Engineer: The target is a bacterial ribosome-associated protein, possibly a single domain of it: MPPRSPIPQPVIVRAVPIELCQFLKFGGLTGTGGEAKQVISQGLVTLNGTVETQKRKKLLAGDQVTYDGKTLVVALA

The starting binder is an antibody Fv, numbered sequentially along each chain: VH: EVQLVQSGAEVKKPGESLKISCKGSGYVITNNWYGWVRQMPGKGLEWMGMIFLYNSETRYSPSFQGQVTISADKSITTAYLQWSSLKASDTAMYYCARLDFENNAIAVGPWGQGTLVTVSS VL: DIVMTQTPLSSPVTLGQPASISCRSSQSLLDNLGNNELSWLQQRPGQPPRLLIYKASTRASGVPDRFSGSGAGTDFTLKISRVEAEDVGVYYCMQTLAFPFTFGGGTKVEIK

The predicted pose of the binder on its target:
């Protein structure tokens, strides 16, 4: 049986848009903003199911970001 | 702080419909997953499915897919569990629970007080 | 689905003595961030489940330190260092690594 899709973890932000690299760090998938930018540029991050390489891609509420087997969803407070 | 308050016990006959509720109170936000768990009399726990209140994204455990409907009304921070046609085998205690994420790991709680559903001929 | 196997099914314990409950999963519960997605729940008679432990070993808020969790991967243990009367109930392990979430069959702790 194939593994099920990761459960989106809500990450509550005060405002949108938020940059993809900031969101990865804020949501705990990377330890630093520099690490976030590196993994994005390497094509290791998907946004809404599609590989995203723009480090400062602006995210809106409901956007889902996947890295390293974990999925975060942008949740506006 | 966060409390999940479920609707009251139900006594129903086979074939009837039913919708039970789970309302979040206190400092509750719609940016959470809410799950439903069945406990048949004298038995263990079974995860039925869950819903993300913000956008109503739902996930059903395979044995419950097509058997129940999970829905939500985010304006009143309430999740619902619904049957179109109850069976005697639906007799059980039903709990709701919220998923909490701590350091990217899941902690399941708080839990509602439970809703006893009795279906008998 | 990930199968969770608990032993024993019943654990009669003298007040003040330790209790130990085992849980084994059909596959590793370690995620890519190093967390073991294994929780322990307590269900006292007539009450809803209550979270005791998550991430295999982290006590939830308000849980007494006589409860401890250990283990990793596929083998996990819940220990009660000194059983009190209020600890009577059924204990469940639960995996949250993969949907659908699955529970162990439960272990009844009772005073003998």
């Amino acid at each position: 049986m194939p593994p099920r899709s990761p459960i989106p973890q809500p990450v509550i932000v005060r405002a949108v848009p938020i940059e993809l690299c900031q969101f990865l760090k804020f949501g705990g998938l990377t330890g630093t903003g520099g690490e976030a930018k590196q993994v994005i540029s390497q094509g290791l991050v998907t946004l809404n199911g599609t590989v995203e390489t723009q480090k400062r891609k602006k995210l809106l509420a409901g956007d889902q970001v996947t890295y390293d087997g974990k999925t975060l969803v942008v949740a506006l407070a | 702080e966060v409390q999940l308050v479920q609707s009251g016990a139900e006594v129903k006959k086979p074939g009837e419909s039913l919708k039970i509720s789970c309302k979040g109170s206190g400092y509750v936000i719609t940016n959470n997953w809410y799950g439903w768990v069945r406990q048949m009399p004298g038995k263990g726990l079974e995860w039925m499915g869950m819903i993300f209140l913000y956008n109503s994204e739902t996930r059903y455990s395979p044995s419950f897919q097509g058997q129940v409907t999970i829905s939500a009304d985010k304006s009143i921070t309430t999740a619902y569990l619904q049957w179109s046609s109850l069976k005697a085998s639906d007799t059980a205690m039903y709990y709701c629970a919220r998923l909490d994420f701590e350091n990217n790991a899941i902690a399941v709680g708080p839990w509602g007080q439970g809703t006893l559903v009795t279906v008998s001929s | 689905d990930i199968v969770m196997t608990q032993t024993p099914l019943s654990s009669p314990v003298t007040l003040g003595q330790p209790a130990s409950i085992s849980c084994r999963s059909s596959q590793s519960l370690l995620d890519n961030l190093g967390n073991n997605e294994l929780s322990w729940l307590q269900q006292r008679p007539g009450q809803p489940p209550r979270l005791l432990i998550y991430k295999a070993s982290t006590r939830a808020s308000g849980v007494p330190d006589r409860f401890s969790g250990s283990g990793a991967g596929t083998d996990f243990t819940l220990k009660i260092s000194r059983v009190e009367a209020e600890d009577v109930g059924v204990y469940y392990c639960m995996q949250t690594l993969a949907f659908p979430f699955t529970f162990g069959g439960g272990t009844k702790v009772e005073i003998k």

How does it sit?

Analyst: Heavy W33, M50, F52 and F101 cover the target's proline-rich stretch from I7 to P10, while heavy N31 rests against target I12 and A75. Light D31 and E37 form salt bridges with target K70. All structures and outcomes here are computed, and only experiments could confirm them.

Engineer: The first round changes heavy N to V at position 31 and heavy F to W at position 101. What happens?

Analyst: Computed binding goes up sharply, and both edits carry forward. Valine gives up a hydrogen bond to the backbone of target L76 but adds packing against target P10. Tryptophan keeps target Q9 and P10 and also reaches I7 and P8. Broader nonpolar coverage probably helps, though neither edit is isolated.

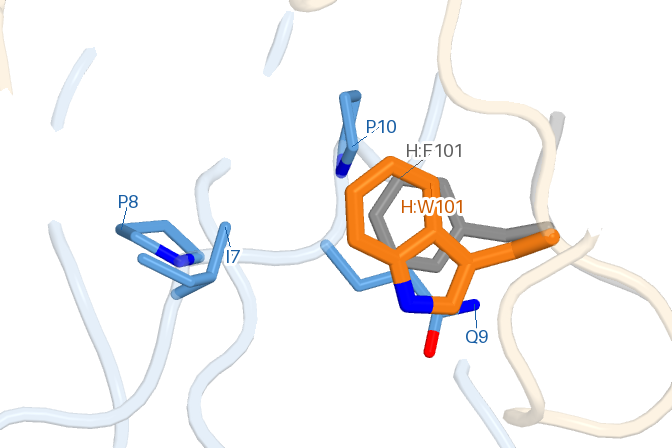
Heavy F to W at position 101 beside target I7 to P10, with the old side chain gray, the new one orange and target residues blue. Only one of the repeated predictions is pictured each time, with dashes for its possible hydrogen bonds; a bond that most other predictions lack is treated as absent in the text.

Engineer: What about heavy M to Y at position 50 with heavy E to L at position 57?

Analyst: The pair falls far behind the best design so far in the prediction, with no reliable placement on the target. Methionine touches target I7 and glutamate hydrogen-bonds to target Q64. Tyrosine may crowd the first site, and leucine's side chain cannot bond at the second.

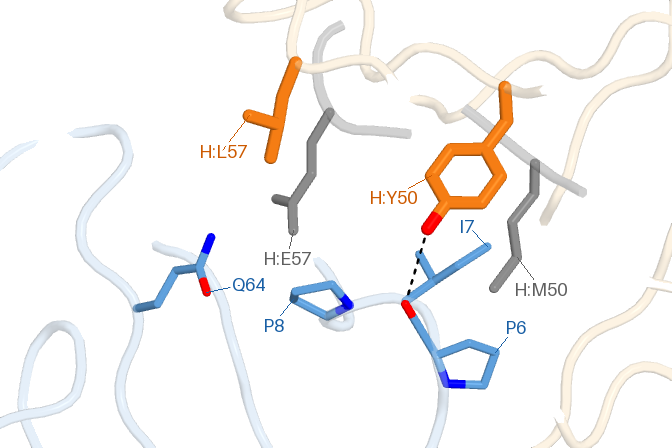
Heavy M to Y at position 50 and E to L at position 57, with target I7 and Q64.

Engineer: And light N to R at position 32?

Analyst: It is predicted to bind worse. Asparagine hydrogen-bonds to both the backbone and side chain of target D68. Arginine substitutes a salt bridge, which apparently does not repay the loss of that close fit.

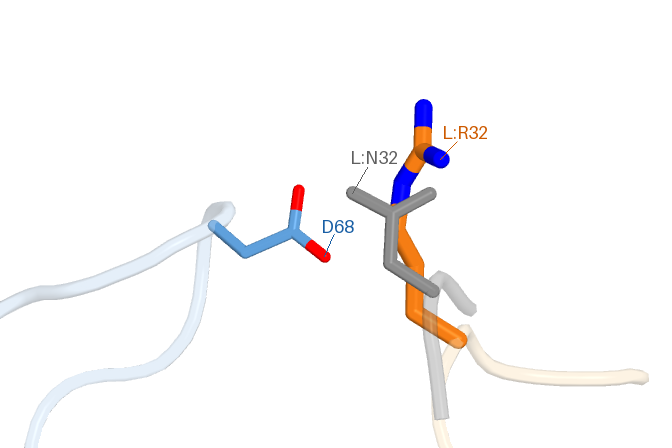
Light N to R at position 32, with target D68.

Engineer: How does heavy Y to I at position 54 fare?

Analyst: It underperforms by a wide margin in silico. In the best design so far, tyrosine lies against target A75 and hydrogen-bonds to the backbone of target L76. Isoleucine, shorter and without a hydroxyl, makes no lasting contact. Heavy E57 also loses its bond to target Q64.

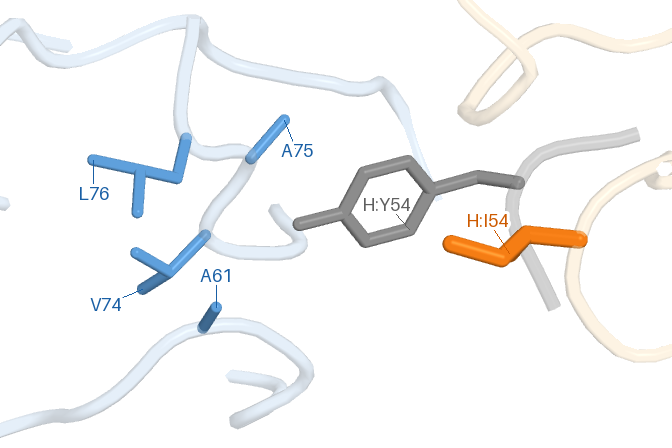
Heavy Y to I at position 54, with target A75 and L76.

Engineer: Suppose heavy F to L at position 52 comes with light N to S at position 32?

Analyst: Computed binding is about level, so neither is kept. Leucine only grazes target P10 and V73, where phenylalanine packs. Serine preserves the backbone bond to target D68, suggesting that a small polar residue can serve there.

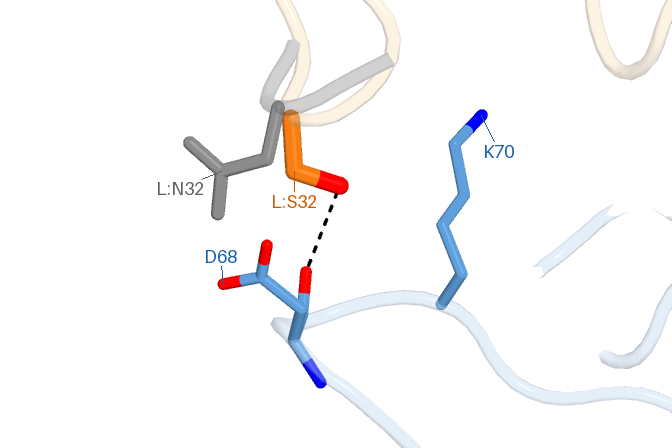
Light N to S at position 32, with target D68 and K70.

Engineer: What does light D to P at position 31 do?

Analyst: Computed binding drops steeply. Proline loses aspartate's packing and salt bridge with target K70, and heavy N104 loses its bonds to target Q9 and G27. Both the missing charge and a constrained loop could contribute.

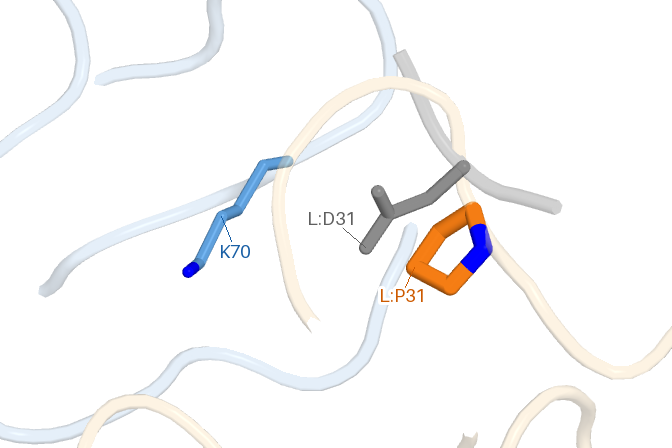
Light D to P at position 31, with target K70.

Engineer: Take light N to D at position 32 and light L to D at position 97.

Analyst: That variant is predicted to bind far worse, and its position on the target is uncertain. Asparagine bonds to target D68, which aspartate might repel. The leucine has no stable target contact, so any cost of replacing it may be indirect.

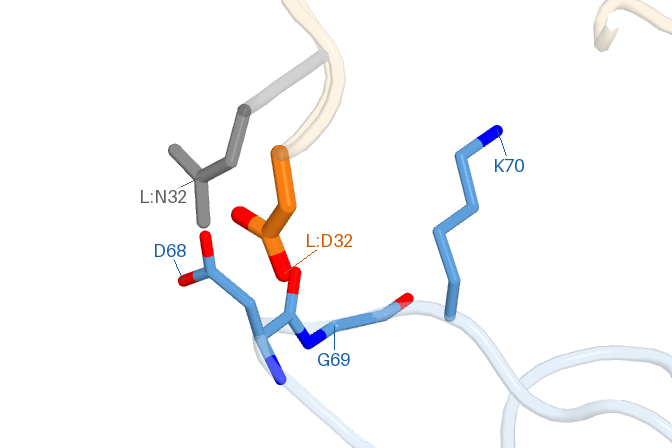
Light N to D at position 32, overlaid on the earlier pose, with target D68, G69 and K70.

Engineer: What about heavy F to A at position 52?

Analyst: It comes out behind in the prediction. Alanine loses the ring's contacts with target P10 and V73, and the binder shifts. Some new contacts form, but heavy W33 and E57 lose their hydrogen bonds to the target. Bulk here may hold the binder in register.

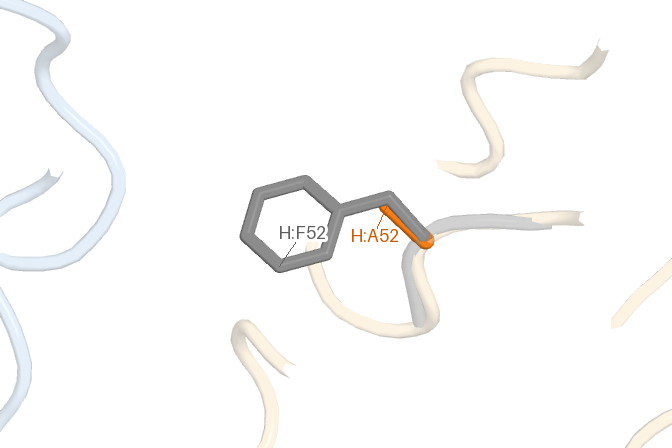
Heavy F to A at position 52, with the old binder overlaid on the new pose.

Engineer: And light D to R at position 31 with light F to I at position 101?

Analyst: Together they underperform heavily in silico. Arginine removes the salt bridge and brings a positive charge near target K70, a plausible penalty. Isoleucine still touches target I7, as phenylalanine does, but heavy W33 and R59 lose that contact. Either edit could be responsible.

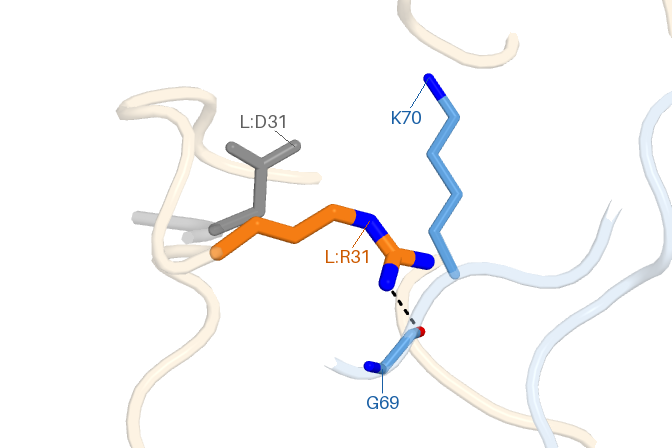
Light D to R at position 31, with target G69 and K70.

Engineer: This round pairs heavy R to V at position 59 with heavy N to G at position 104. How does it go?

Analyst: Computed binding goes far down, leaving no dependable model of the complex. Arginine rests on target I7, and asparagine hydrogen-bonds to target Q9 and the backbone of G27. The smaller replacements probably cannot maintain those links.

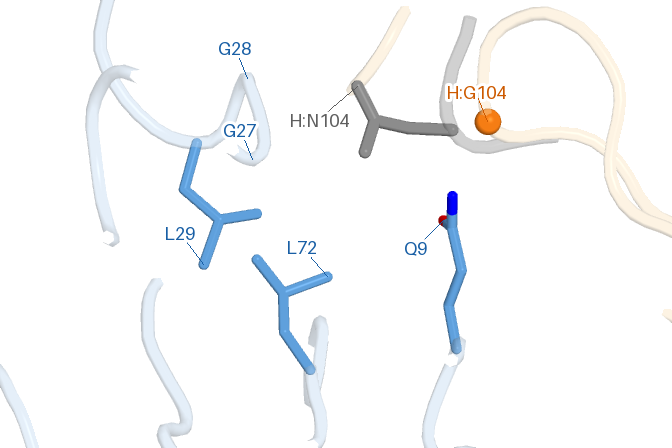
Heavy N to G at position 104, with target Q9 and G27.

Engineer: What of heavy V to M at position 31 and heavy W to N at position 101?

Analyst: They come out far behind in the prediction, with no trustworthy pose. Valine and tryptophan together cover target I7 to P10, I12 and A75. Small, polar asparagine probably sacrifices much of that coverage, while methionine's share is unclear.

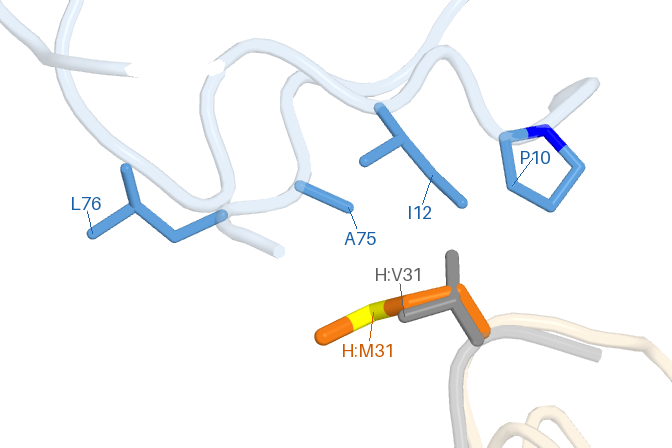
Heavy V to M at position 31, overlaid on the earlier pose, with target P10, I12 and A75.

Engineer: And heavy V to G at position 31 alone?

Analyst: It is predicted to bind much worse. Valine meets target P10, I12 and A75, whereas glycine merely brushes P10. This nonpolar patch seems to need a side chain to fill it.

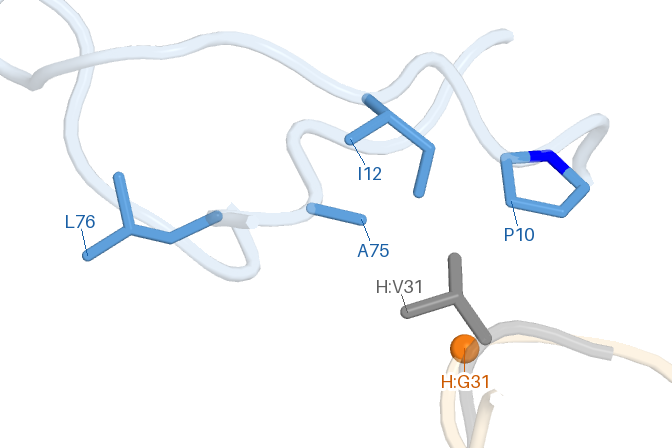
Heavy V to G at position 31, with target P10, I12 and A75.

Engineer: How about heavy Y to L at position 54 with heavy R to S at position 59?

Analyst: The variant strongly underperforms in silico. Neither replacement holds a target contact, so tyrosine's links to target A75 and L76 disappear along with arginine's to target I7. As with isoleucine at heavy position 54, heavy E57 also releases target Q64.

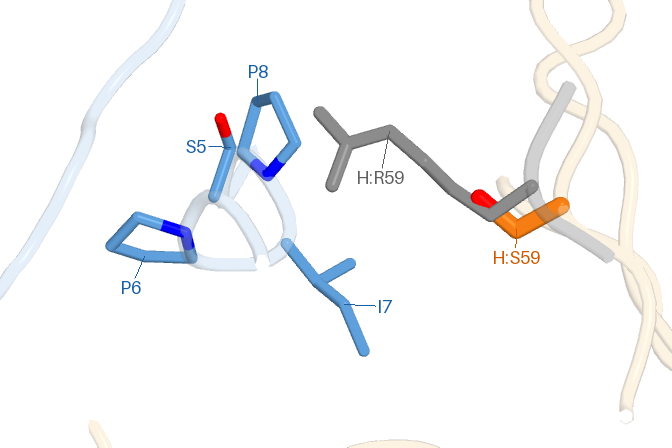
Heavy R to S at position 59, with target S5 to P8.

Engineer: What follows from heavy Y to F at position 34 and light A to D at position 98?

Analyst: The pair comes out ahead in the prediction and carries forward. Neither position steadily touches the target, before or after. Heavy V28 gains target I12 while heavy V31 loses target P10, so the contacts do not clearly explain the gain.

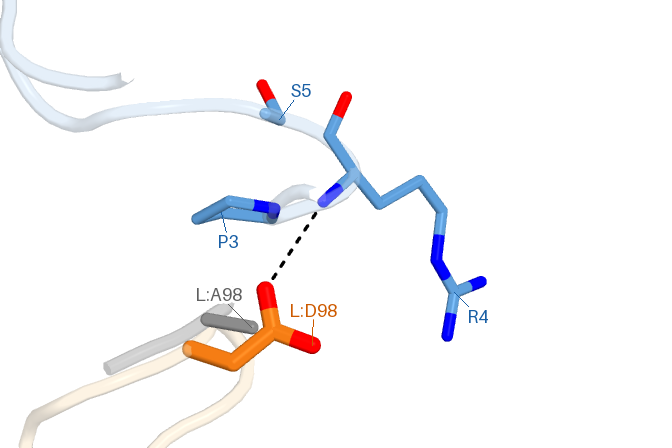
Light A to D at position 98, with target P3, R4 and S5.

Engineer: And heavy E to R at position 57 with heavy N to L at position 104?

Analyst: Computed binding falls far below the best design so far, and no convincing pose emerges. Glutamate bonds to target Q64, and asparagine to target Q9 and G27. Reversing one charge and removing the other side chain's polarity may disrupt both sites.

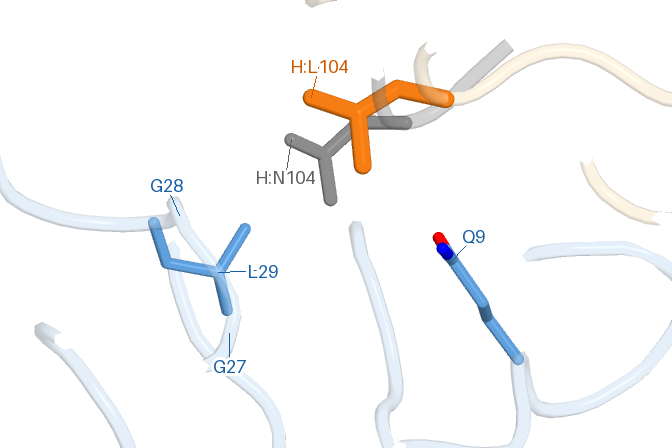
Heavy N to L at position 104, with target Q9 and G27 to L29.

Engineer: What about heavy N to H at position 104?

Analyst: It outperforms the best design so far in silico and is kept. Histidine retains asparagine's bonds to target Q9, G27 and K70, adds one to the backbone of target G28, and packs against target G28, L29 and K70. A polar ring seems to add surface without sacrificing bonds. Light D98 also gains a salt bridge with target R4.

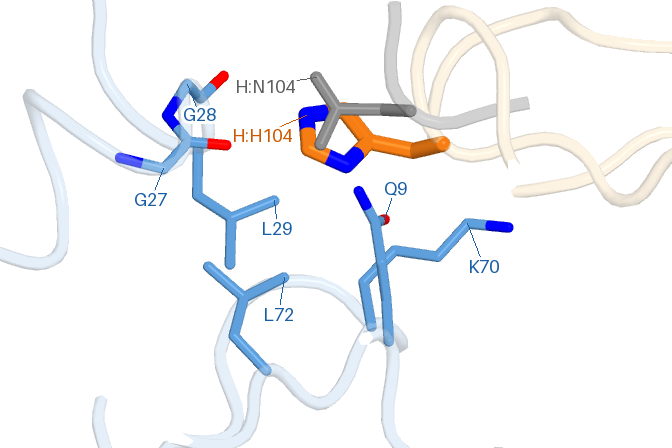
Heavy N to H at position 104, with target Q9, G27 to L29 and K70.

Engineer: And heavy F to L at position 52 with light D to E at position 98?

Analyst: They are predicted to bind far worse. Leucine again loosens contact with target P10 and V73, and glutamate loses the salt bridge to target R4. Leucine's earlier level result casts suspicion on the longer acid, but the background and partner edit differ.

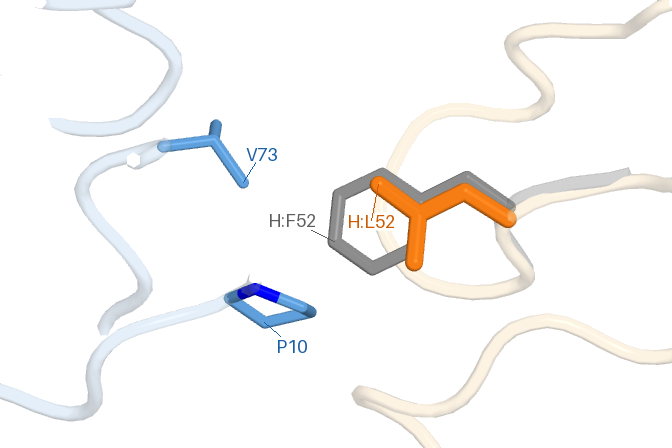
Heavy F to L at position 52, with target P10 and V73.

Engineer: Which design is best overall?

Analyst: The one carrying heavy V31, F34, W101 and H104 with light D98. It is predicted to bind far better than the start, with a confidently modelled interface: VH: EVQLVQSGAEVKKPGESLKISCKGSGYVITVNWFGWVRQMPGKGLEWMGMIFLYNSETRYSPSFQGQVTISADKSITTAYLQWSSLKASDTAMYYCARLDWENHAIAVGPWGQGTLVTVSS VL: DIVMTQTPLSSPVTLGQPASISCRSSQSLLDNLGNNELSWLQQRPGQPPRLLIYKASTRASGVPDRFSGSGAGTDFTLKISRVEAEDVGVYYCMQTLDFPFTFGGGTKVEIK

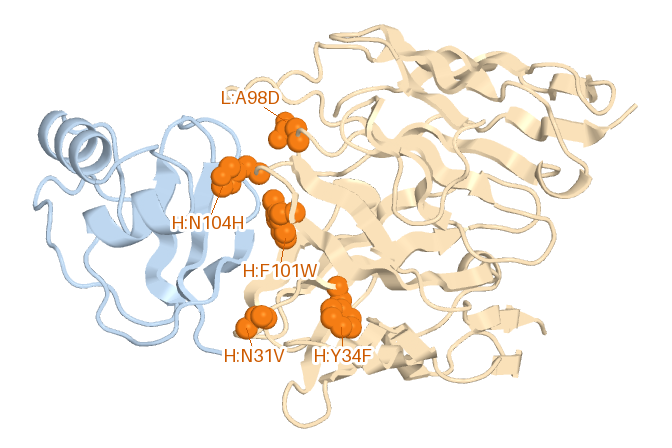
The final complex, with the target pale blue, the binder pale orange and side chains that differ from the start as orange spheres.

Engineer: What does this target want from a binder?

Analyst: The predictions favor aromatic coverage of target I7 to P10 by heavy W33 and W101, nonpolar bulk at heavy position 52, and compact heavy V31 against target I12 and A75. They favor polar rings that both pack and bond to the target backbone, as heavy Y54 and H104 do, with heavy E57 and R59 retained alongside. On the light chain, they favor D31 and E37 at target K70, D98 at target R4, and a small, neutral polar residue at position 32 facing target D68. They argue against stripping away packing side chains, replacing hydrogen-bonding groups with purely nonpolar ones, and placing like charges together.